# A nanobody against a GntR family regulator

How does a binder cover oily side chains while also satisfying the charges and backbone groups between them? That is the problem at this site on a GntR family transcriptional regulator from Carnobacteriaceae, where loops and helices mix hydrophobic and acidic residues. Every structure and outcome here is computed, and none is measured.

Target sequence: MFIEVETTSTIPIYTQLINQIKKAIVKRELTEGDYLPSVRILASDLSVNMHTVNKAYNLLTDEGILLKSNKGYTISPIENREATPELASEIQARLEEILVDAFVHECSEELITEWIAKISVKLRKGEE

Starting nanobody: EVQLVESGGGLVQAGGSLRLSCAASGRTDSINWMGWFRQAPGKERTFVARIKLNNGYKYYADSVKGRFTISRDNAKNTVYLQMNSLKPEDTAIYYCAAMEQALLRRSADYWGQGTQVTVSS

Predicted complex (target, then binder):
Amino acid sequence: MFIEVETTSTIPIYTQLINQIKKAIVKRELTEGDYLPSVRILASDLSVNMHTVNKAYNLLTDEGILLKSNKGYTISPIENREATPELASEIQARLEEILVDAFVHECSEELITEWIAKISVKLRKGEE
Amino acid sequence: EVQLVESGGGLVQAGGSLRLSCAASGRTDSINWMGWFRQAPGKERTFVARIKLNNGYKYYADSVKGRFTISRDNAKNTVYLQMNSLKPEDTAIYYCAAMEQALLRRSADYWGQGTQVTVSS
Repeated sequence: MFIEVETTSTIPIYTQLINQIKKAIVKRELTEGDYLPSVRILASDLSVNMHTVNKAYNLLTDEGILLKSNKGYTISPIENREATPELASEIQARLEEILVDAFVHECSEELITEWIAKISVKLRKGEE
Repeated sequence: EVQLVESGGGLVQAGGSLRLSCAASGRTDSINWMGWFRQAPGKERTFVARIKLNNGYKYYADSVKGRFTISRDNAKNTVYLQMNSLKPEDTAIYYCAAMEQALLRRSADYWGQGTQVTVSS
């Protein structure tokens, strides 16, 4: 995938970058040891401020998704990205918020299960 | 230091099929993706498809999804683009490209010379 930014979105640009990089990892487009473009190069390609890209890379590094070295940023080994009990609990809390919204709008558990299956297939589509 | 050689372009009627090939040679150990871009008359070069060489992940432009299939033969350092259900809008020069890094919209590290694909109505 290419990274795309929506400057009119309510989602901050650095959050958009984080989400797209994570999606590329889930789809296996980016794998352990792959280098990301430098902050300067990606900022130029997207026509965004270098501080925005640097913030996204730093947050991903703090989360253990990236490793920073003198040669740049790489995708962390899988074992470094495995959820701790604390991270798993945080993800579960966000999932609860989503389910509350879905149930309030009368989305059945069966419908949500279908969404999960569809989304999971879409995230794996690049594996073929 | 990397050379890309395309083949398989030509003239075809709408609804037909073509298969493009691109063989890579030279210092290929640094390239992680190979793919295709195309340039229609009077337009800028646009992305078509790419494949990650180490695991086979494929990414397609929306305009070709379901009609085009990218594949690889790592033993030959070759990628293929199977183009089915061709439309006049697919008429372009098709360029093979090789990349060290993904995510960049307009960049490739190496380019082929291009092969013409013409789709008549």

Numbering runs sequentially along each chain, without an antibody scheme. Mutations are always in the binder, and each trial is compared with the reference, the best design so far.

## CDR2 and CDR3 across the site

Trial 1. Would asparagine 55 to threonine, lysine 58 to tyrosine and tyrosine 59 to leucine make a stronger or a weaker candidate?

Prediction: Neither; it seems equivalent, so the reference stays. Hydrogen bonds to the backbone of target Arg28 and Glu128 disappear, and position 59 trades target Phe2 for Glu127. Binder Leu104 leaves Pro37, Ile41 and Asp45 for the target's Met1 and Ile3. Losses and gains may cancel.

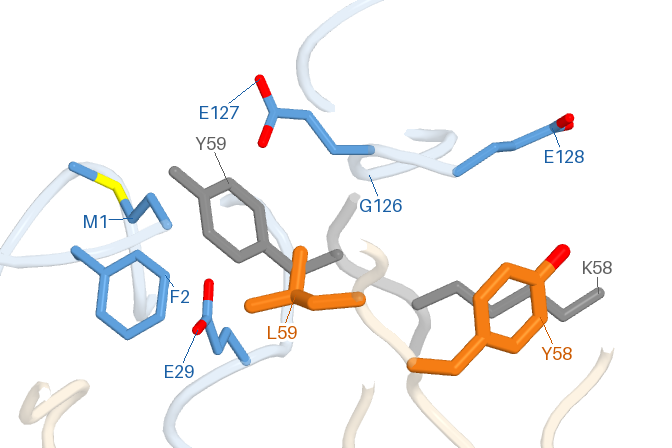
Tyrosine 59 to leucine and lysine 58 to tyrosine near target Met1, Phe2, Glu127 and Glu128, with old side chains gray, new ones orange and the target blue. Dashes in these pictures mark polar contacts in a single prediction; the text counts only contacts that most of the models share.

Trial 2. Would one expect leucine 104 to tyrosine to bind less well?

Prediction: Yes, weaker binding is expected, and it is dropped. The leucine rests against target Pro37, Ile41 and Asp45, whereas the variant cannot be placed reliably. A rigid ring may fit poorly here.

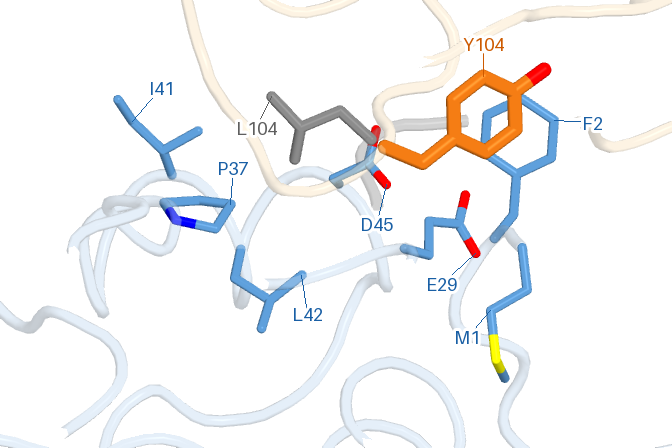
Leucine 104 to tyrosine, laid onto the earlier pose near target Pro37, Ile41 and Asp45.

Trial 3. Does lysine 52 to arginine make a weaker binder?

Prediction: Yes, a weaker one, which is set aside. The lysine hydrogen-bonds to target Thr31 and the Glu29 backbone and forms a salt bridge with Asp34. Arginine keeps the charge but leaves the pose uncertain, suggesting that shape matters too.

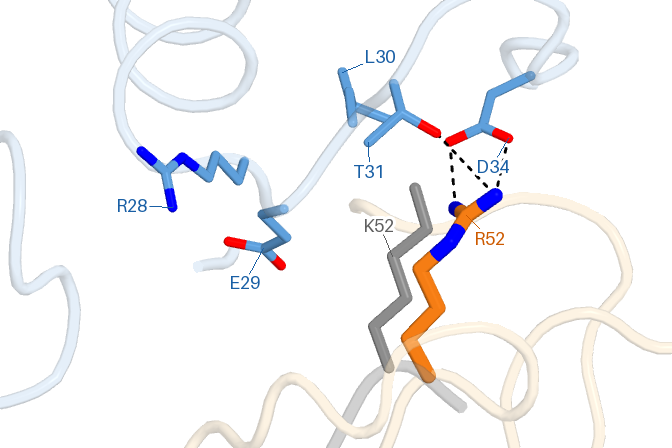
Lysine 52 to arginine near target Glu29, Thr31 and Asp34.

Trial 4. What do tryptophan 33 to isoleucine, arginine 50 to valine and tyrosine 57 to isoleucine do to affinity?

Prediction: They leave it about the same, and the reference stands. Position 50 loses its bonds to target Met1 and Glu29, and the smaller residues at 33 and 57 make little contact. The pose shifts, perhaps compensating, as binder Gln101 and Ala102 reach target Tyr35 and Asp34.

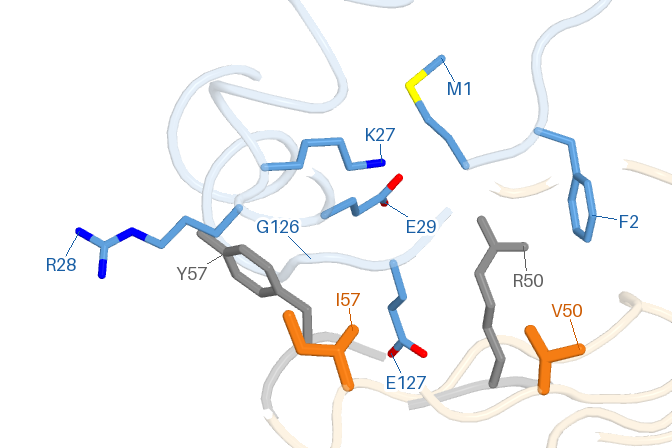
Tyrosine 57 to isoleucine and arginine 50 to valine near target Met1, Lys27, Glu29 and Gly126.

## CDR3 and the helix bearing Ile41

Trial 5. True or false: serine 107 to arginine weakens binding.

Prediction: False; binding strengthens, and this becomes the reference. The serine has no lasting partner, while the arginine lies against target Ile41, and binder Arg50 gains contact with target Phe2. Length probably helps, and positive charge should suit a helix carrying Asp45.

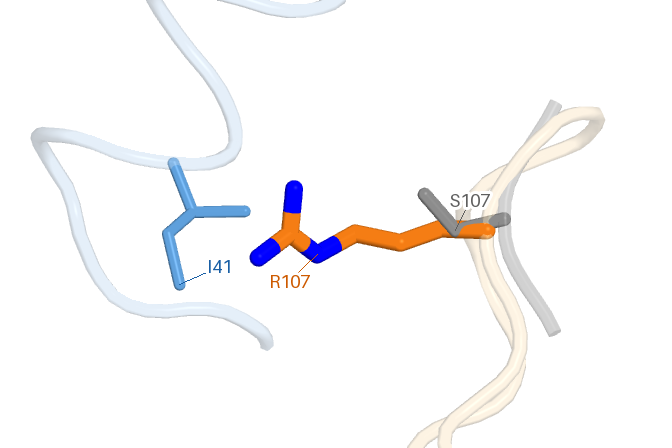
Serine 107 to arginine beside target Ile41.

Trial 6. Is the candidate stronger or weaker with tryptophan 33 to tyrosine, glycine 56 to asparagine and leucine 104 to glutamine?

Prediction: Weaker, it seems, so none is kept. Binder Tyr33 gains a hydrogen bond to the target's Glu29 backbone, and Asn56 finds no partner. Gln104 only grazes target Pro37 and Asp45, where leucine sits snugly. That lost hydrophobic contact is a plausible cost, though it is not isolated.

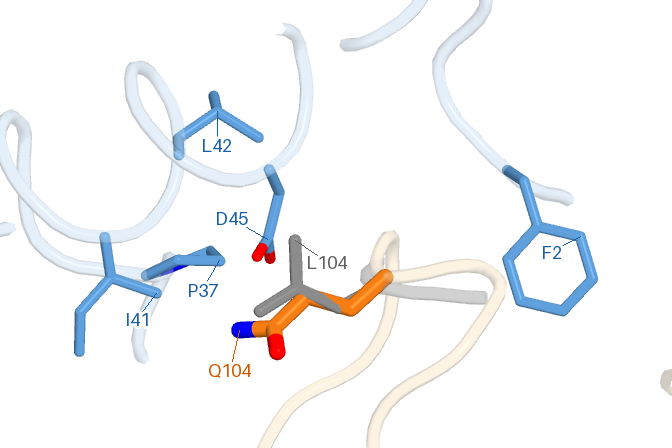
Leucine 104 to glutamine near target Pro37, Ile41 and Asp45.

## The target's stretch from Arg28 to Pro37

Trial 7. Should we anticipate poorer binding from tyrosine 59 to histidine, glutamine 101 to serine and leucine 103 to lysine?

Prediction: Yes, far poorer, and the reference holds. No dependable pose emerges. In the reference, Tyr59 covers target Met1 and Phe2, Gln101 bonds to the target's Leu36 backbone, and Leu103 nestles among target Ile3, Leu30 and Pro37. Putting a charge in that oily patch is the likeliest problem.

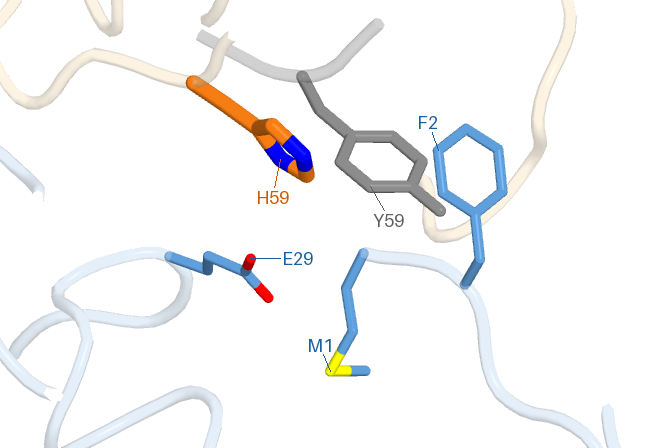
Tyrosine 59 to histidine near target Met1, Phe2 and Glu29.

Trial 8. Might lysine 52 to leucine, asparagine 55 to leucine and leucine 104 to phenylalanine weaken the binder?

Prediction: Yes, greatly; all are discarded. The complex is too uncertain to read. Leucines cannot reproduce the side-chain bonds of binder Lys52 and Asn55 to the target loop running from Arg28 to Asp34, and position 104 again carries a ring. Any of these could contribute.

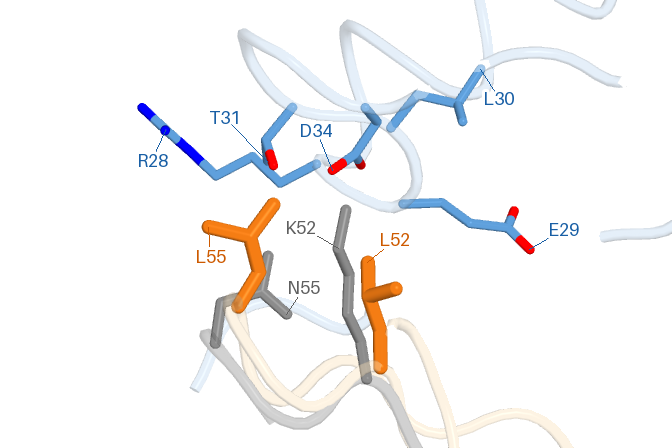
Lysine 52 and asparagine 55 to leucine, laid onto the earlier pose near target Arg28, Glu29, Thr31 and Asp34.

Trial 9. How does affinity respond to lysine 52 to glutamate, glycine 56 to serine, tyrosine 57 to serine and glutamine 101 to arginine?

Prediction: It falls sharply, and the reference stays. Without a trustworthy pose, we can only reason from the old contacts. Binder Glu52 would face target Asp34 with like charge, and Ser57 removes a ring that lies over target Lys27, Glu29 and Gly126.

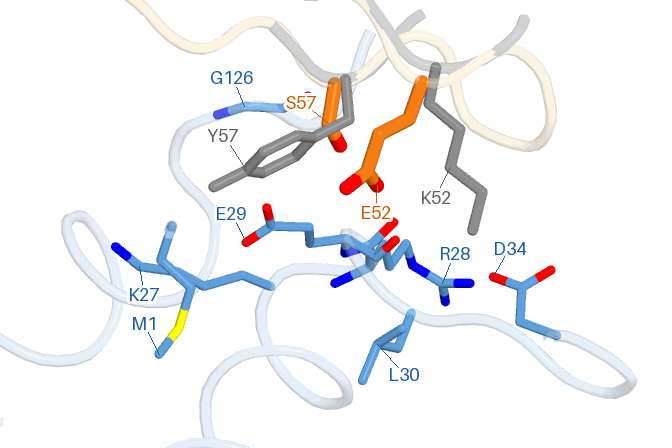
Lysine 52 to glutamate and tyrosine 57 to serine, laid onto the earlier pose near target Lys27, Glu29 and Asp34.

Trial 10. True or false: asparagine 55 to aspartate, glutamine 101 to arginine and alanine 102 to valine weaken binding.

Prediction: True, by a wide margin, so they are dropped. The binding mode is again unresolved. Aspartate cannot donate asparagine's hydrogen bond to the backbone of target Arg28, Arg101 would bring charge beside target Leu36, and Val102 adds bulk. Their effects cannot be separated.

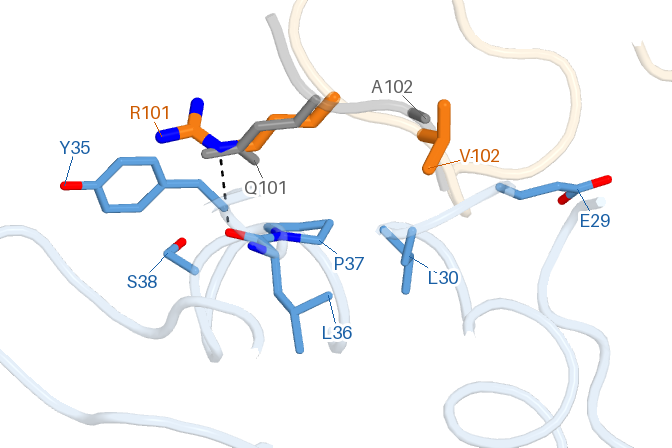
Glutamine 101 to arginine and alanine 102 to valine near target Tyr35, Leu36 and Pro37.

## Around the target's N-terminus and Glu29

Trial 11. Do arginine 50 to tyrosine, tyrosine 59 to histidine and glutamine 101 to phenylalanine give a stronger or a weaker candidate?

Prediction: Stronger, it seems, and this is the new reference. Binder Tyr50 keeps the contacts with target Met1 and Phe2, and replaces the Glu29 salt bridge with a hydrogen bond. His59 retains target Met1. Phe101 exchanges a backbone hydrogen bond for contact with target Tyr35, Leu36 and Pro37, a surface that should suit a ring. The credit belongs to the set.

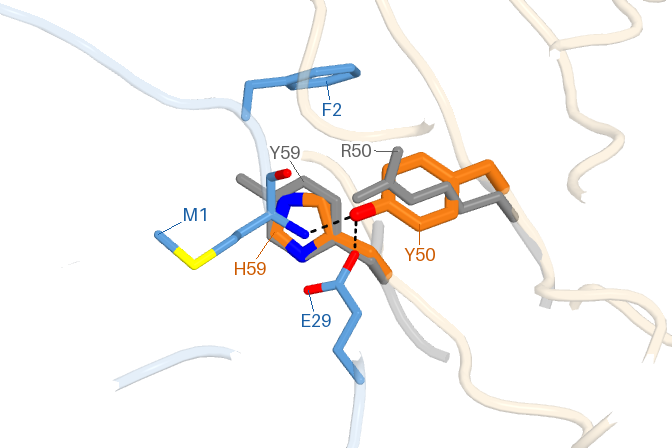
Arginine 50 to tyrosine and tyrosine 59 to histidine near target Met1, Phe2 and Glu29.

Trial 12. Would one expect weaker binding from tryptophan 33 to tyrosine, lysine 58 to histidine, methionine 99 to phenylalanine and alanine 102 to glycine?

Prediction: No, better binding is expected, and all carry forward. Binder Tyr33 now leans on and hydrogen-bonds to target Glu29, which tryptophan only brushes. Binder Lys65 gains a salt bridge with target Glu128. His58 and Gly102 touch lightly and Phe99 has no steady partner, so contacts say little about their roles.

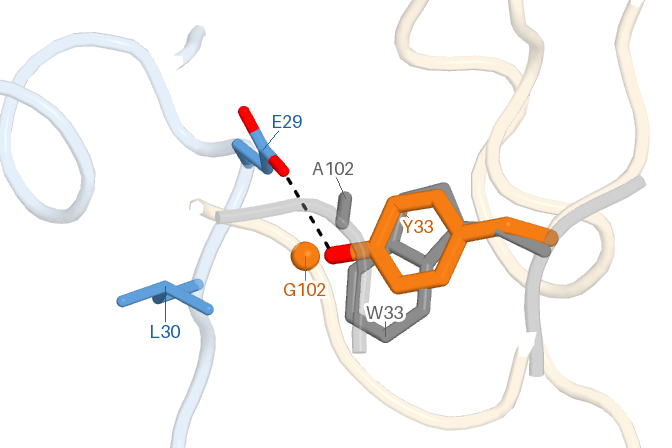
Alanine 102 to glycine and tryptophan 33 to tyrosine near target Glu29 and Leu30.

Trial 13. Is the binder weaker with tyrosine 50 to arginine, histidine 58 to alanine, phenylalanine 101 to threonine and glycine 102 to phenylalanine?

Prediction: Yes, much weaker; the reference stands. Binder Arg50 regains the salt bridge to target Glu29 but loses Met1 and Phe2. Thr101 keeps only target Pro37. Phe102 reaches target Met1 and Ile3, while Lys52 loses its backbone bond to target Glu29, perhaps because the added bulk displaces the loops.

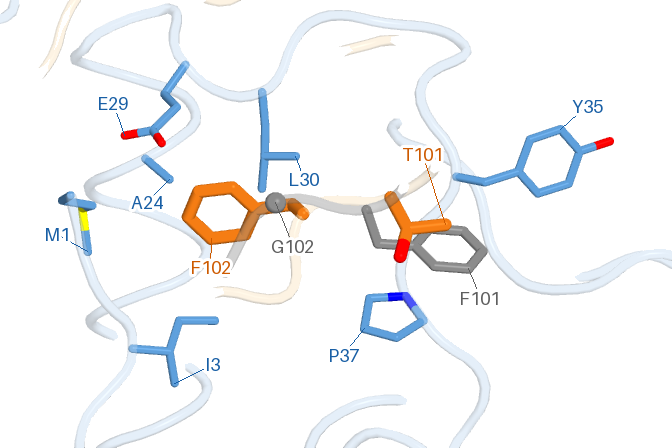
Glycine 102 to phenylalanine and phenylalanine 101 to threonine near target Met1, Ile3, Tyr35 and Pro37.

Trial 14. What happens to affinity with tyrosine 57 to phenylalanine, histidine 59 to asparagine and leucine 104 to isoleucine?

Prediction: It rises, giving a new reference. Binder Phe57 stays on target Glu29 and Gly126, though hydrogen bonds from positions 57 and 59 vanish. Ile104 leaves the target's Ile41 helix for Phe2 and pairs backbone to backbone with Ile3, while Asn55 gains a bond to target Glu29. Isoleucine's preference for extended backbone may help, although leucine pairs similarly in trial 1.

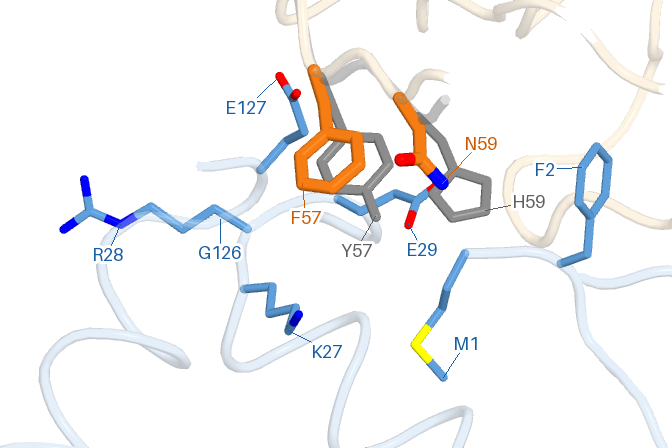
Tyrosine 57 to phenylalanine and histidine 59 to asparagine near target Met1, Glu29, Gly126 and Glu127.

Trial 15. True or false: glycine 102 to aspartate, leucine 103 to glutamate and isoleucine 104 to tryptophan weaken binding.

Prediction: True, severely, and they are not kept. Position 102 loses its backbone bond to target Tyr35. Binder Glu103 abandons the patch formed by target Ile3, Ile21, Leu30, Leu36 and Pro37, probably because burying charge is costly. Trp104 covers part of it, but its backbone bond moves from target Ile3 to Met1.

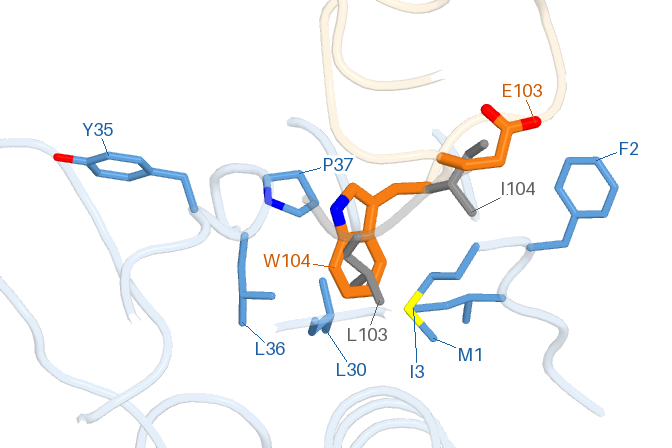
Isoleucine 104 to tryptophan and leucine 103 to glutamate near target Met1, Ile3, Leu30, Leu36 and Pro37.

## What the target asks of a binder

The best design comes from trial 14, building on trials 5, 11 and 12. It is predicted to bind far better than the start, with a confidently modelled interface.

Final nanobody: EVQLVESGGGLVQAGGSLRLSCAASGRTDSINYMGWFRQAPGKERTFVAYIKLNNGFHNYADSVKGRFTISRDNAKNTVYLQMNSLKPEDTAIYYCAAFEFGLIRRRADYWGQGTQVTVSS

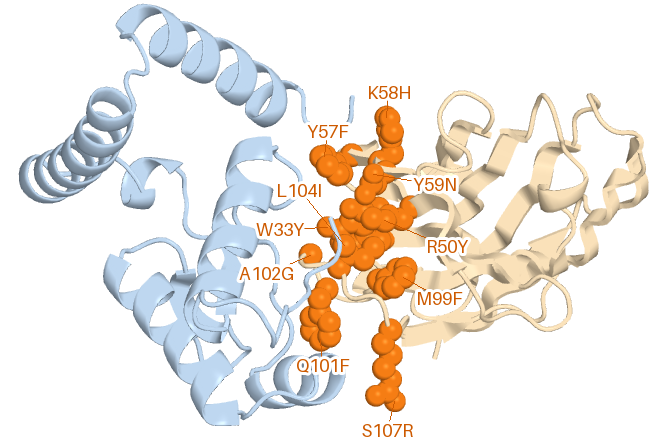
The final complex, with the target pale blue, the binder pale orange and side chains that differ from the start as orange spheres.

The predictions favor a hydrophobic center in CDR3: binder Phe101 over target Tyr35 to Pro37, Leu103 in the patch around target Leu30, and an aliphatic residue at 104. Gly102 and Ile104 add backbone bonds to target Tyr35 and Ile3, while framework Phe37 and Phe47 cover target Phe2.

Around that center, they favor hydrogen-bond donors and positive charge. Binder Tyr33, Tyr50, Lys52 and Asn55 surround target Glu29, with Phe57 alongside, and Lys52 also pairs with target Asp34. Binder Arg105 and Arg107 meet target Asp45, and Arg106 meets Glu4.

They argue against replacing Lys52, even with arginine, and against bulk at 102, charge at 101 or 103, and a ring or polar side chain at 104. Most of these warnings come from combined mutations; only arginine at 52 and tyrosine at 104 are predicted to weaken binding on their own.